Q: The target is a DUF357 domain-containing protein from Candidatus Bathyarchaeota.

Target sequence: MSLDQLVSKYIVSAEHVFDNIEVAKSSVNADVDSVKKVLEFAKAYLEDAKYYRTKKELHVSLTSIAYCEGLLDALRLLGAVKFEWPARRKKKREK

Starting minibinder: NDSPLPEPPPIDQIDDLKKELKKLGRGDVVDAVEDILKAAADDDDDDDDDDILLAAKAKAARILYPVYYFVKRQ

A: All structures and binding effects here are computed, not measured.

Q: Binder Arg62 hydrogen-bonds to the target's Tyr45 and lies against its Tyr67 and Gly70, while binder Val67 meets target Ala74 and Leu78. Does R62K/V67I improve affinity?

A: No, predicted affinity drops, so the starting design remains the parent. Lys62 keeps arginine's partners and adds target Leu71, and Ile67 adds target Leu77. These contacts don't explain the loss.

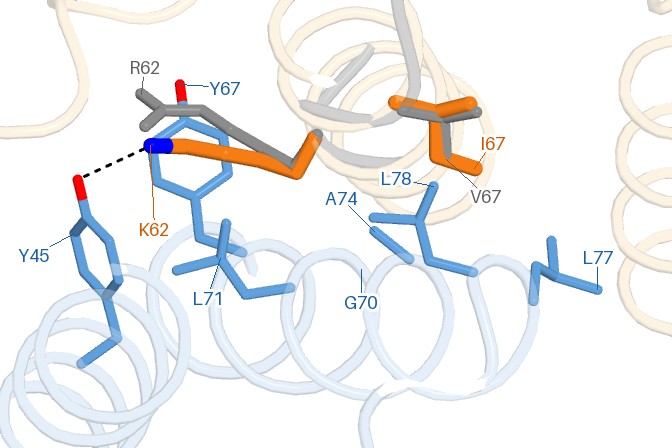
R62K/V67I near target Tyr45, Tyr67, Ala74 and Leu78, with old side chains gray, new ones orange and target residues blue. These views use one predicted model apiece and draw its polar contacts as dashes; the text follows the consensus of the predictions, so the two can differ.

Q: In the binder's N-terminal loop, Asp2 grazes target Lys37 and Pro6 has no lasting contact. Does D2M/P6K bind more tightly than the parent?

A: Yes, it is predicted to bind more tightly and becomes the parent. Met2 lies across target Ser34, Lys37 and Phe41. Lys6 also meets Phe41, and its backbone hydrogen-bonds to target Tyr45. Binder Pro4 and Leu5 lose contacts, but the long new side chains probably cover this partly greasy surface better.

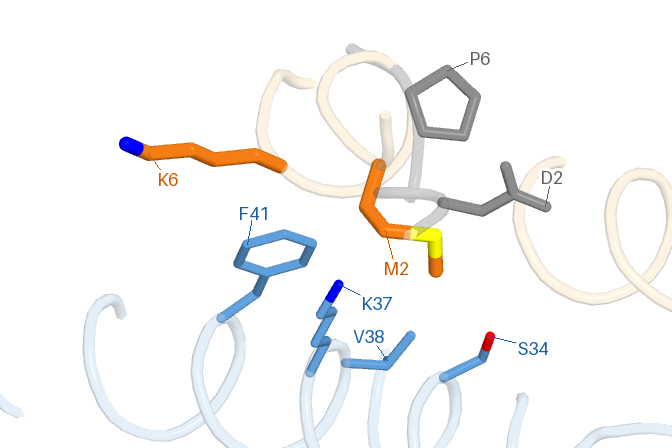
D2M/P6K near target Ser34, Lys37 and Phe41, with the old binder laid onto the new pose.

Q: Besides Lys6 on target Phe41, the binder has Lys59 in its third helix, forming salt bridges with target Glu69 and Asp73. How does K6L/K59L change binding?

A: It erodes predicted binding severely, and no reliable pose emerges. Leucine cannot pair with those acids, a plausible cause, though either mutation could contribute.

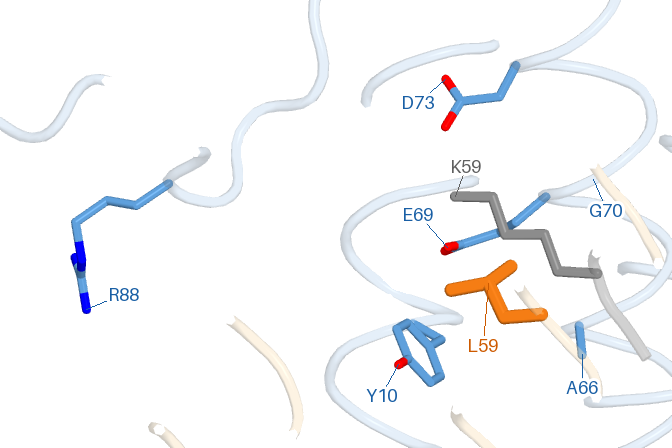
K59L near target Glu69, Asp73 and Arg88.

Q: On that helix, Ala58 touches target Tyr67, and Phe70 spans target Ala30, Ser34, Val38 and Leu78. Tell me whether A58I/F70A improves affinity.

A: No, computed affinity falls. Ile58 adds target Thr63 and Ala66, but Ala70 reaches only Leu78. Lost coverage or crowding by isoleucine could be responsible.

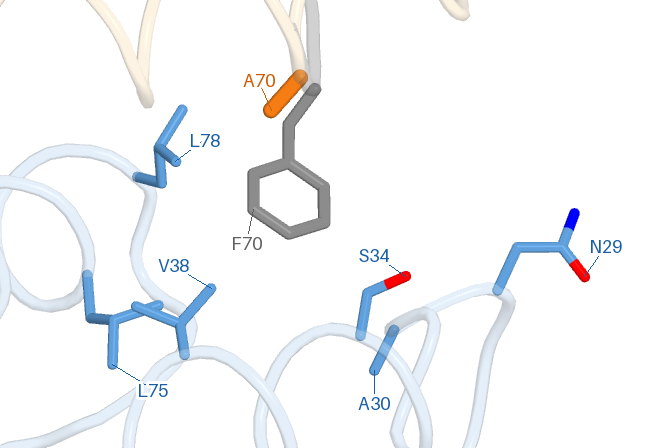
F70A near target Ala30, Ser34, Val38 and Leu78.

Q: Binder Arg73 forms a salt bridge with target Asp31 and a hydrogen bond with Ser34. Is R73N a tighter binder?

A: No, predicted binding is essentially unchanged, and the parent stays. Asn73 makes no stable contact, so arginine's bonds seem to add little, perhaps because water competes for them.

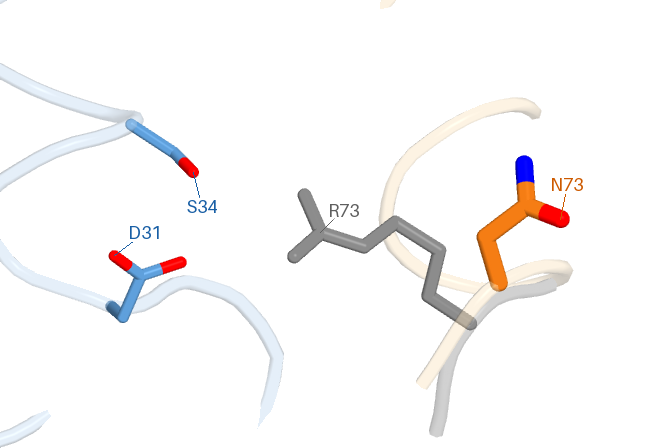
R73N near target Asp31 and Ser34.

Q: In the present parent, Arg62 rests against target Tyr67 and Gly70. What does R62N do to binding?

A: It boosts predicted binding greatly and is carried forward. Asn62 hydrogen-bonds to the backbone of target Tyr67 and touches that residue and Leu71. A short, neutral amide probably fits against this helix better than a long, charged chain.

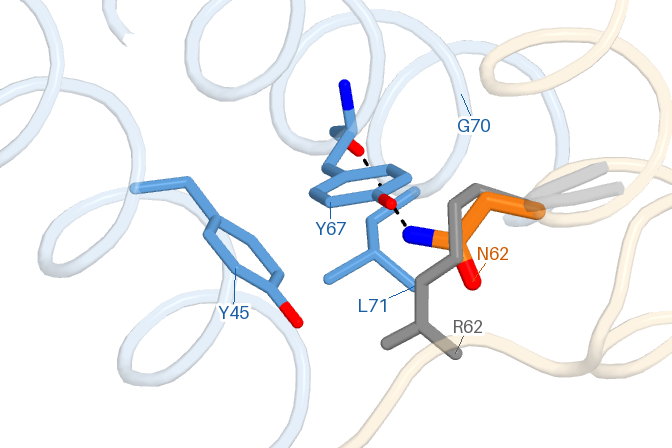
R62N near target Tyr67, Gly70 and Leu71.

Q: Binder Lys59 pairs with target Glu69 and Asp73, and Ile63 covers target Gly70, Asp73 and Ala74. Does K59Y/I63H raise affinity?

A: No, modelled affinity drops sharply, and the binder cannot be placed with confidence. Losing the positive charge and putting a polar ring against the target helix may both hurt.

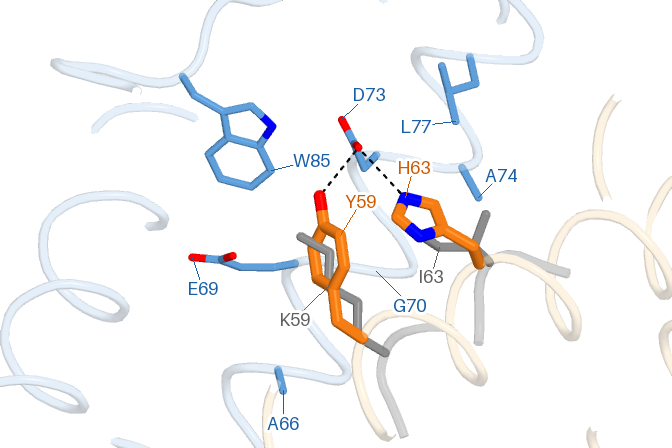
K59Y/I63H near target Glu69, Gly70, Asp73 and Ala74.

Q: Binder Glu7 only brushes target Tyr45. Does E7W/K59Y, again replacing the salt-bridging lysine, bind more tightly?

A: No, binding is predicted to be far weaker. Trp7 meets target Tyr45 and Tyr67, and Tyr59 hydrogen-bonds to target Asp73, but the salt bridges vanish and binder Met2 loses much of its hold. Every replacement of Lys59 so far fares badly, suggesting its charge matters, though none is a single mutation.

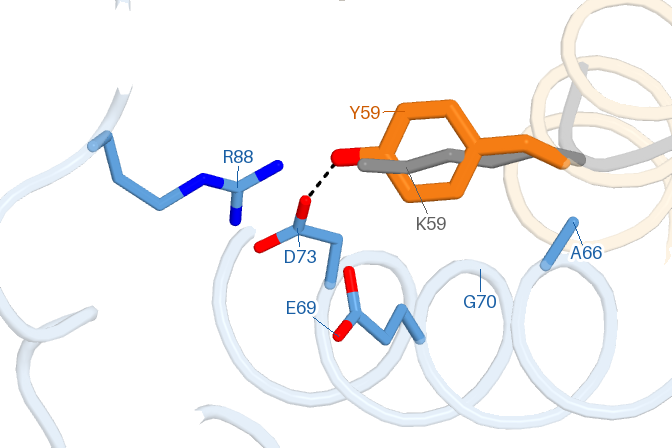
K59Y near target Glu69 and Asp73.

Q: Binder Val67 sits against target Ala74 and Leu78. Explain how V67L changes binding.

A: It erodes computed binding heavily. Leu67 also reaches target Leu77, but binder Arg26 and Val29 lose their hold on that residue. The larger side chain may displace its neighbours, which would also fit the earlier loss with isoleucine.

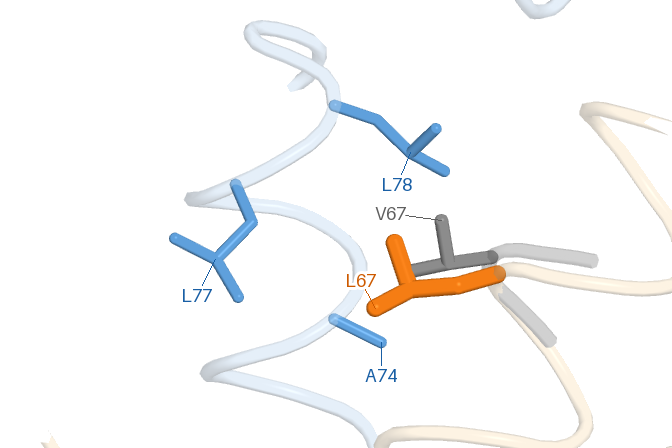
V67L near target Ala74, Leu77 and Leu78.

Q: In the binder's loops, Leu5 touches target Phe41, and Arg26 hydrogen-bonds to the backbone of target Leu77. Does affinity improve with L5V/R26L?

A: No, predicted affinity falls steeply. Val5 moves to target Tyr67, binder Met2 loses most of its contacts, and Leu26 finds no regular partner. The shifted loop and the missing hydrogen bond are both plausible causes.

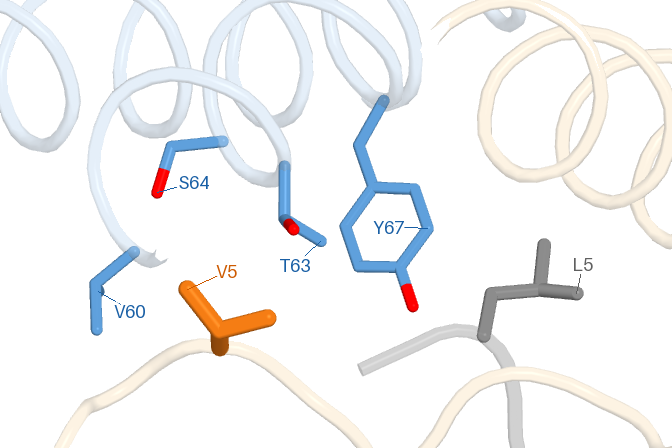
L5V near target Thr63 and Tyr67, with the old binder laid onto the new pose.

Q: Binder Phe70 now contacts target Asn29, Ala30, Ser34, Val38 and Leu78. Does F70Y bind more tightly than the parent?

A: No, modelled binding is much weaker. Tyr70 hydrogen-bonds to the backbone of target Asn29 and Ala30 but leaves Ser34 and Val38. Satisfying the hydroxyl seems to pull the ring out of a site that prefers a nonpolar group.

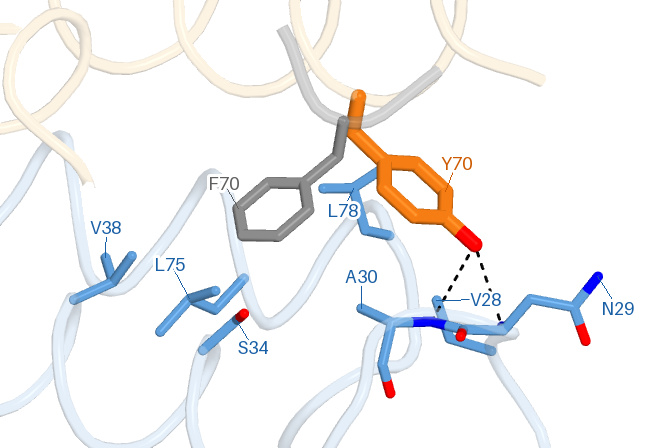
F70Y near target Asn29, Ala30, Ser34 and Val38.

Q: Binder Met2 covers target Ser34, Lys37, Val38 and Phe41, and the terminal Gln74 hydrogen-bonds to target Val28 and Asn29. How does M2T/Q74Y affect binding?

A: It weakens predicted binding. Thr2 keeps only Ser34, while Tyr74 touches target Asn29 and Ala30 and hydrogen-bonds to Asp31. Threonine is probably too short to replace methionine, though Tyr74 may share the blame.

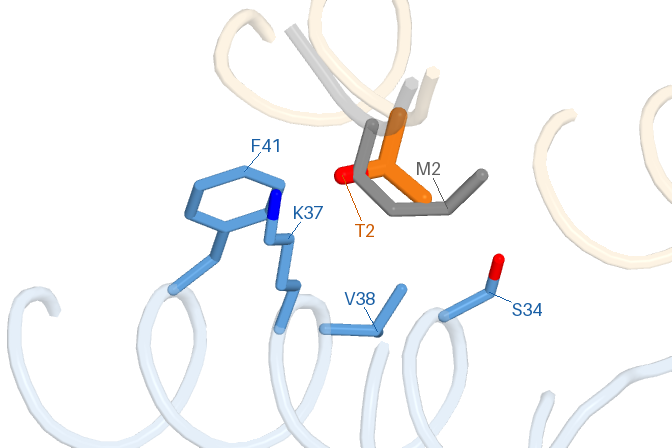
M2T near target Ser34, Lys37, Val38 and Phe41.

Q: Binder Ile63 lies over target Gly70, Asp73 and Ala74. Tell me whether I63M improves affinity.

A: No, computed affinity drops a long way. Met63 keeps Gly70 and Asp73 but misses Ala74. Glycine and alanine leave a shallow surface that compact, branched isoleucine probably fills better than a flexible chain.

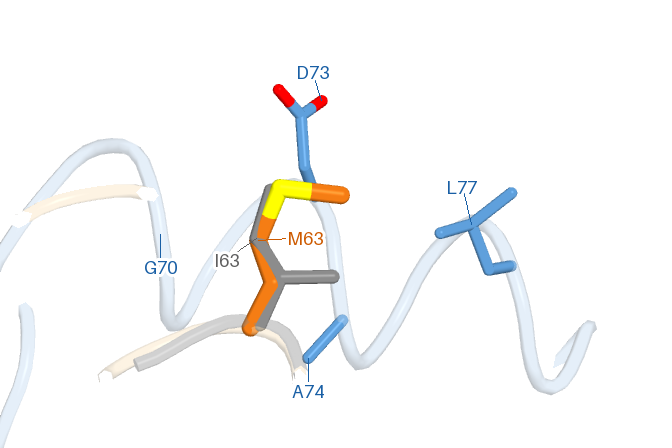
I63M near target Gly70, Asp73 and Ala74.

Q: Binder Arg26 bonds to the backbone of target Leu77, and Ala58 touches target Tyr67. Is binding tighter with R26M/A58P?

A: No, it is predicted to be far weaker, with no dependable pose. Methionine cannot donate arginine's hydrogen bond, and proline may distort the binder's third helix. Either could account for it.

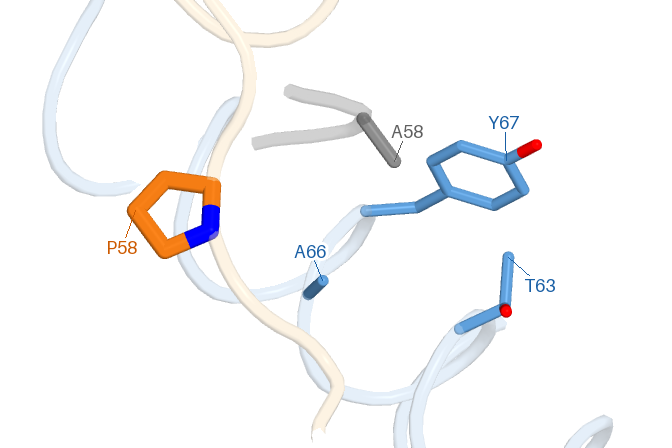
A58P near target Thr63, Ala66 and Tyr67, with the variant laid onto the earlier design's pose.

Q: Ile36, in the binder's second helix, has no persistent target contact, while Phe70 reaches from target Asn29 to Val38 and Leu78. What does I36V/F70Y do?

A: It erodes predicted binding badly. Val36 also stays clear of the target, Tyr70 keeps only Ala30 and Leu78, and binder Met2 loses most of its grip. The result resembles F70Y alone, so tyrosine is the likely cause.

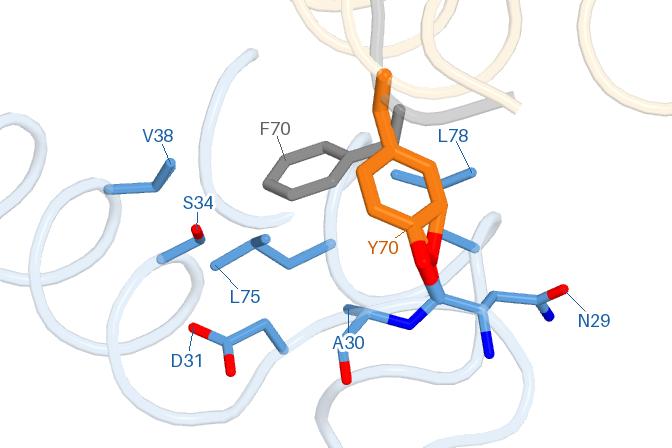
F70Y near target Ala30, Ser34, Val38 and Leu78.

Q: Binder Asn62 hydrogen-bonds to the backbone of target Tyr67 and touches Leu71. Does N62V improve affinity?

A: No, modelled affinity is far lower. Val62 contacts target Tyr67, Gly70 and Leu71 but cannot make that bond. Small size alone seems insufficient, and the amide probably matters.

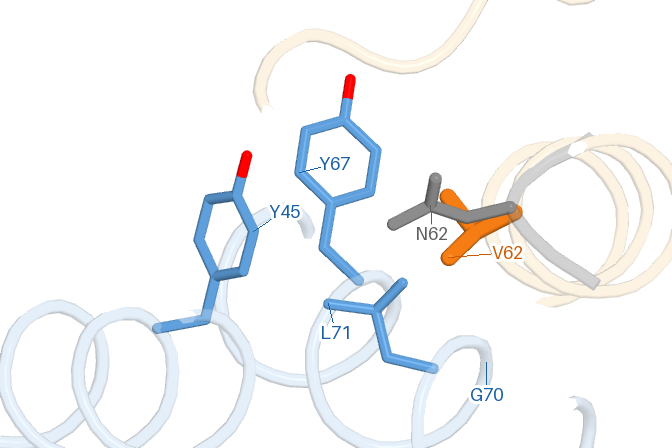
N62V near target Tyr67, Gly70 and Leu71.

Q: Binder Glu7 sits at the fringe of target Tyr45. Does E7N bind more tightly?

A: No, computed binding is about the same, so the parent is kept. Asn7 likewise only skims Tyr45, suggesting that the charge here matters little.

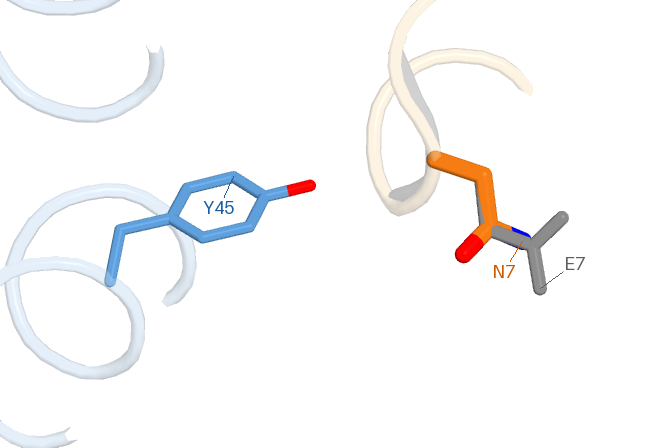
E7N near target Tyr45.

Q: And how does E7H/F70Y change binding, replacing both that peripheral glutamate and the phenylalanine on target Ser34 and Val38?

A: It cuts predicted binding sharply. His7 has no consistent contact, and Tyr70 again holds only target Ala30 and Leu78. Tyrosine is the common factor in these repeated losses.

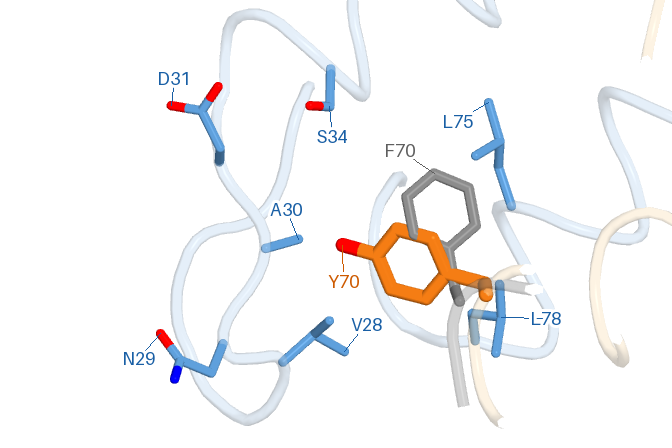
F70Y near target Ala30, Ser34 and Leu78.

Q: Asp48, in a binder loop, hardly reaches target Leu3, while Phe70 has its broad contact around target Val38 and Leu78. Does D48L/F70L improve affinity?

A: Yes, predicted affinity improves, and this variant becomes the parent. Leu48 settles against target Met1, Ser2, Leu3 and Leu6, while Leu70 keeps only Leu78. Covering the target's greasy N-terminus plausibly outweighs the smaller contact at position 70, but neither mutation is tested alone.

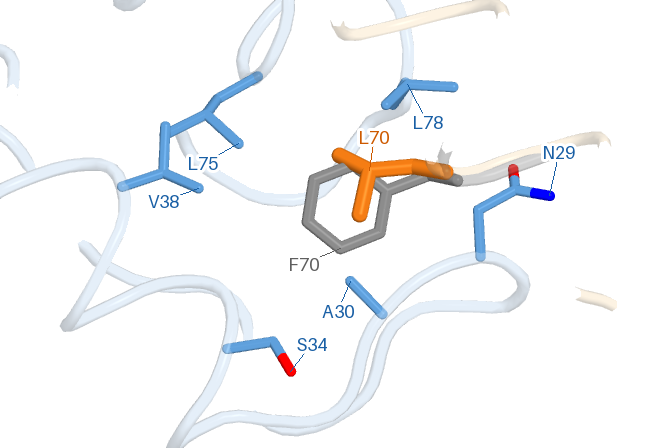
F70L near target Ser34, Val38 and Leu78.

Q: Which design is best overall?

A: That variant, carrying D2M/P6K/D48L/R62N/F70L. It is predicted to bind far better than the start, with a confidently modelled interface.

Final sequence: NMSPLKEPPPIDQIDDLKKELKKLGRGDVVDAVEDILKAAADDDDDDLDDDILLAAKAKAANILYPVYYLVKRQ

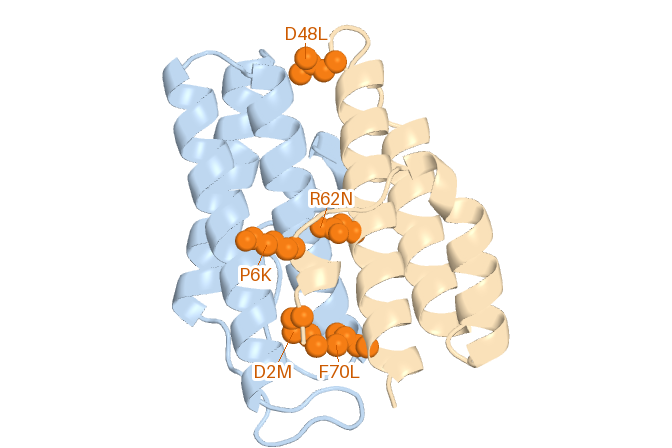
The whole final complex, with the target pale blue, the binder pale orange and side chains that differ from the start as orange spheres.

Q: What does this target want from a binder?

A: The predictions favor a binder helix fitted closely to the target's stretch from Ala66 to Leu78. The clearest preferences are Asn62, a short polar residue bonding to the backbone of target Tyr67, and the compact, branched Ile63 and Val67 around target Ala74. Variants that keep a positive Lys59 beside target Glu69 and Asp73, and Arg26 at the backbone of target Leu77, also fare better, though that evidence comes from paired mutations.

Around this core, the predictions favor nonpolar coverage, again judging from pairs: Met2, helped by Leu5 and Lys6, on the target's Phe41 patch, Leu48 at its N-terminus, and leucine or phenylalanine at binder position 70. Binder positions 7 and 73 each tolerate asparagine.

They argue against tyrosine at binder position 70, leucine at 67, methionine at 63, arginine or valine at 62, and probably proline within the third helix. An added contact appears to be worth little when it displaces those already in place.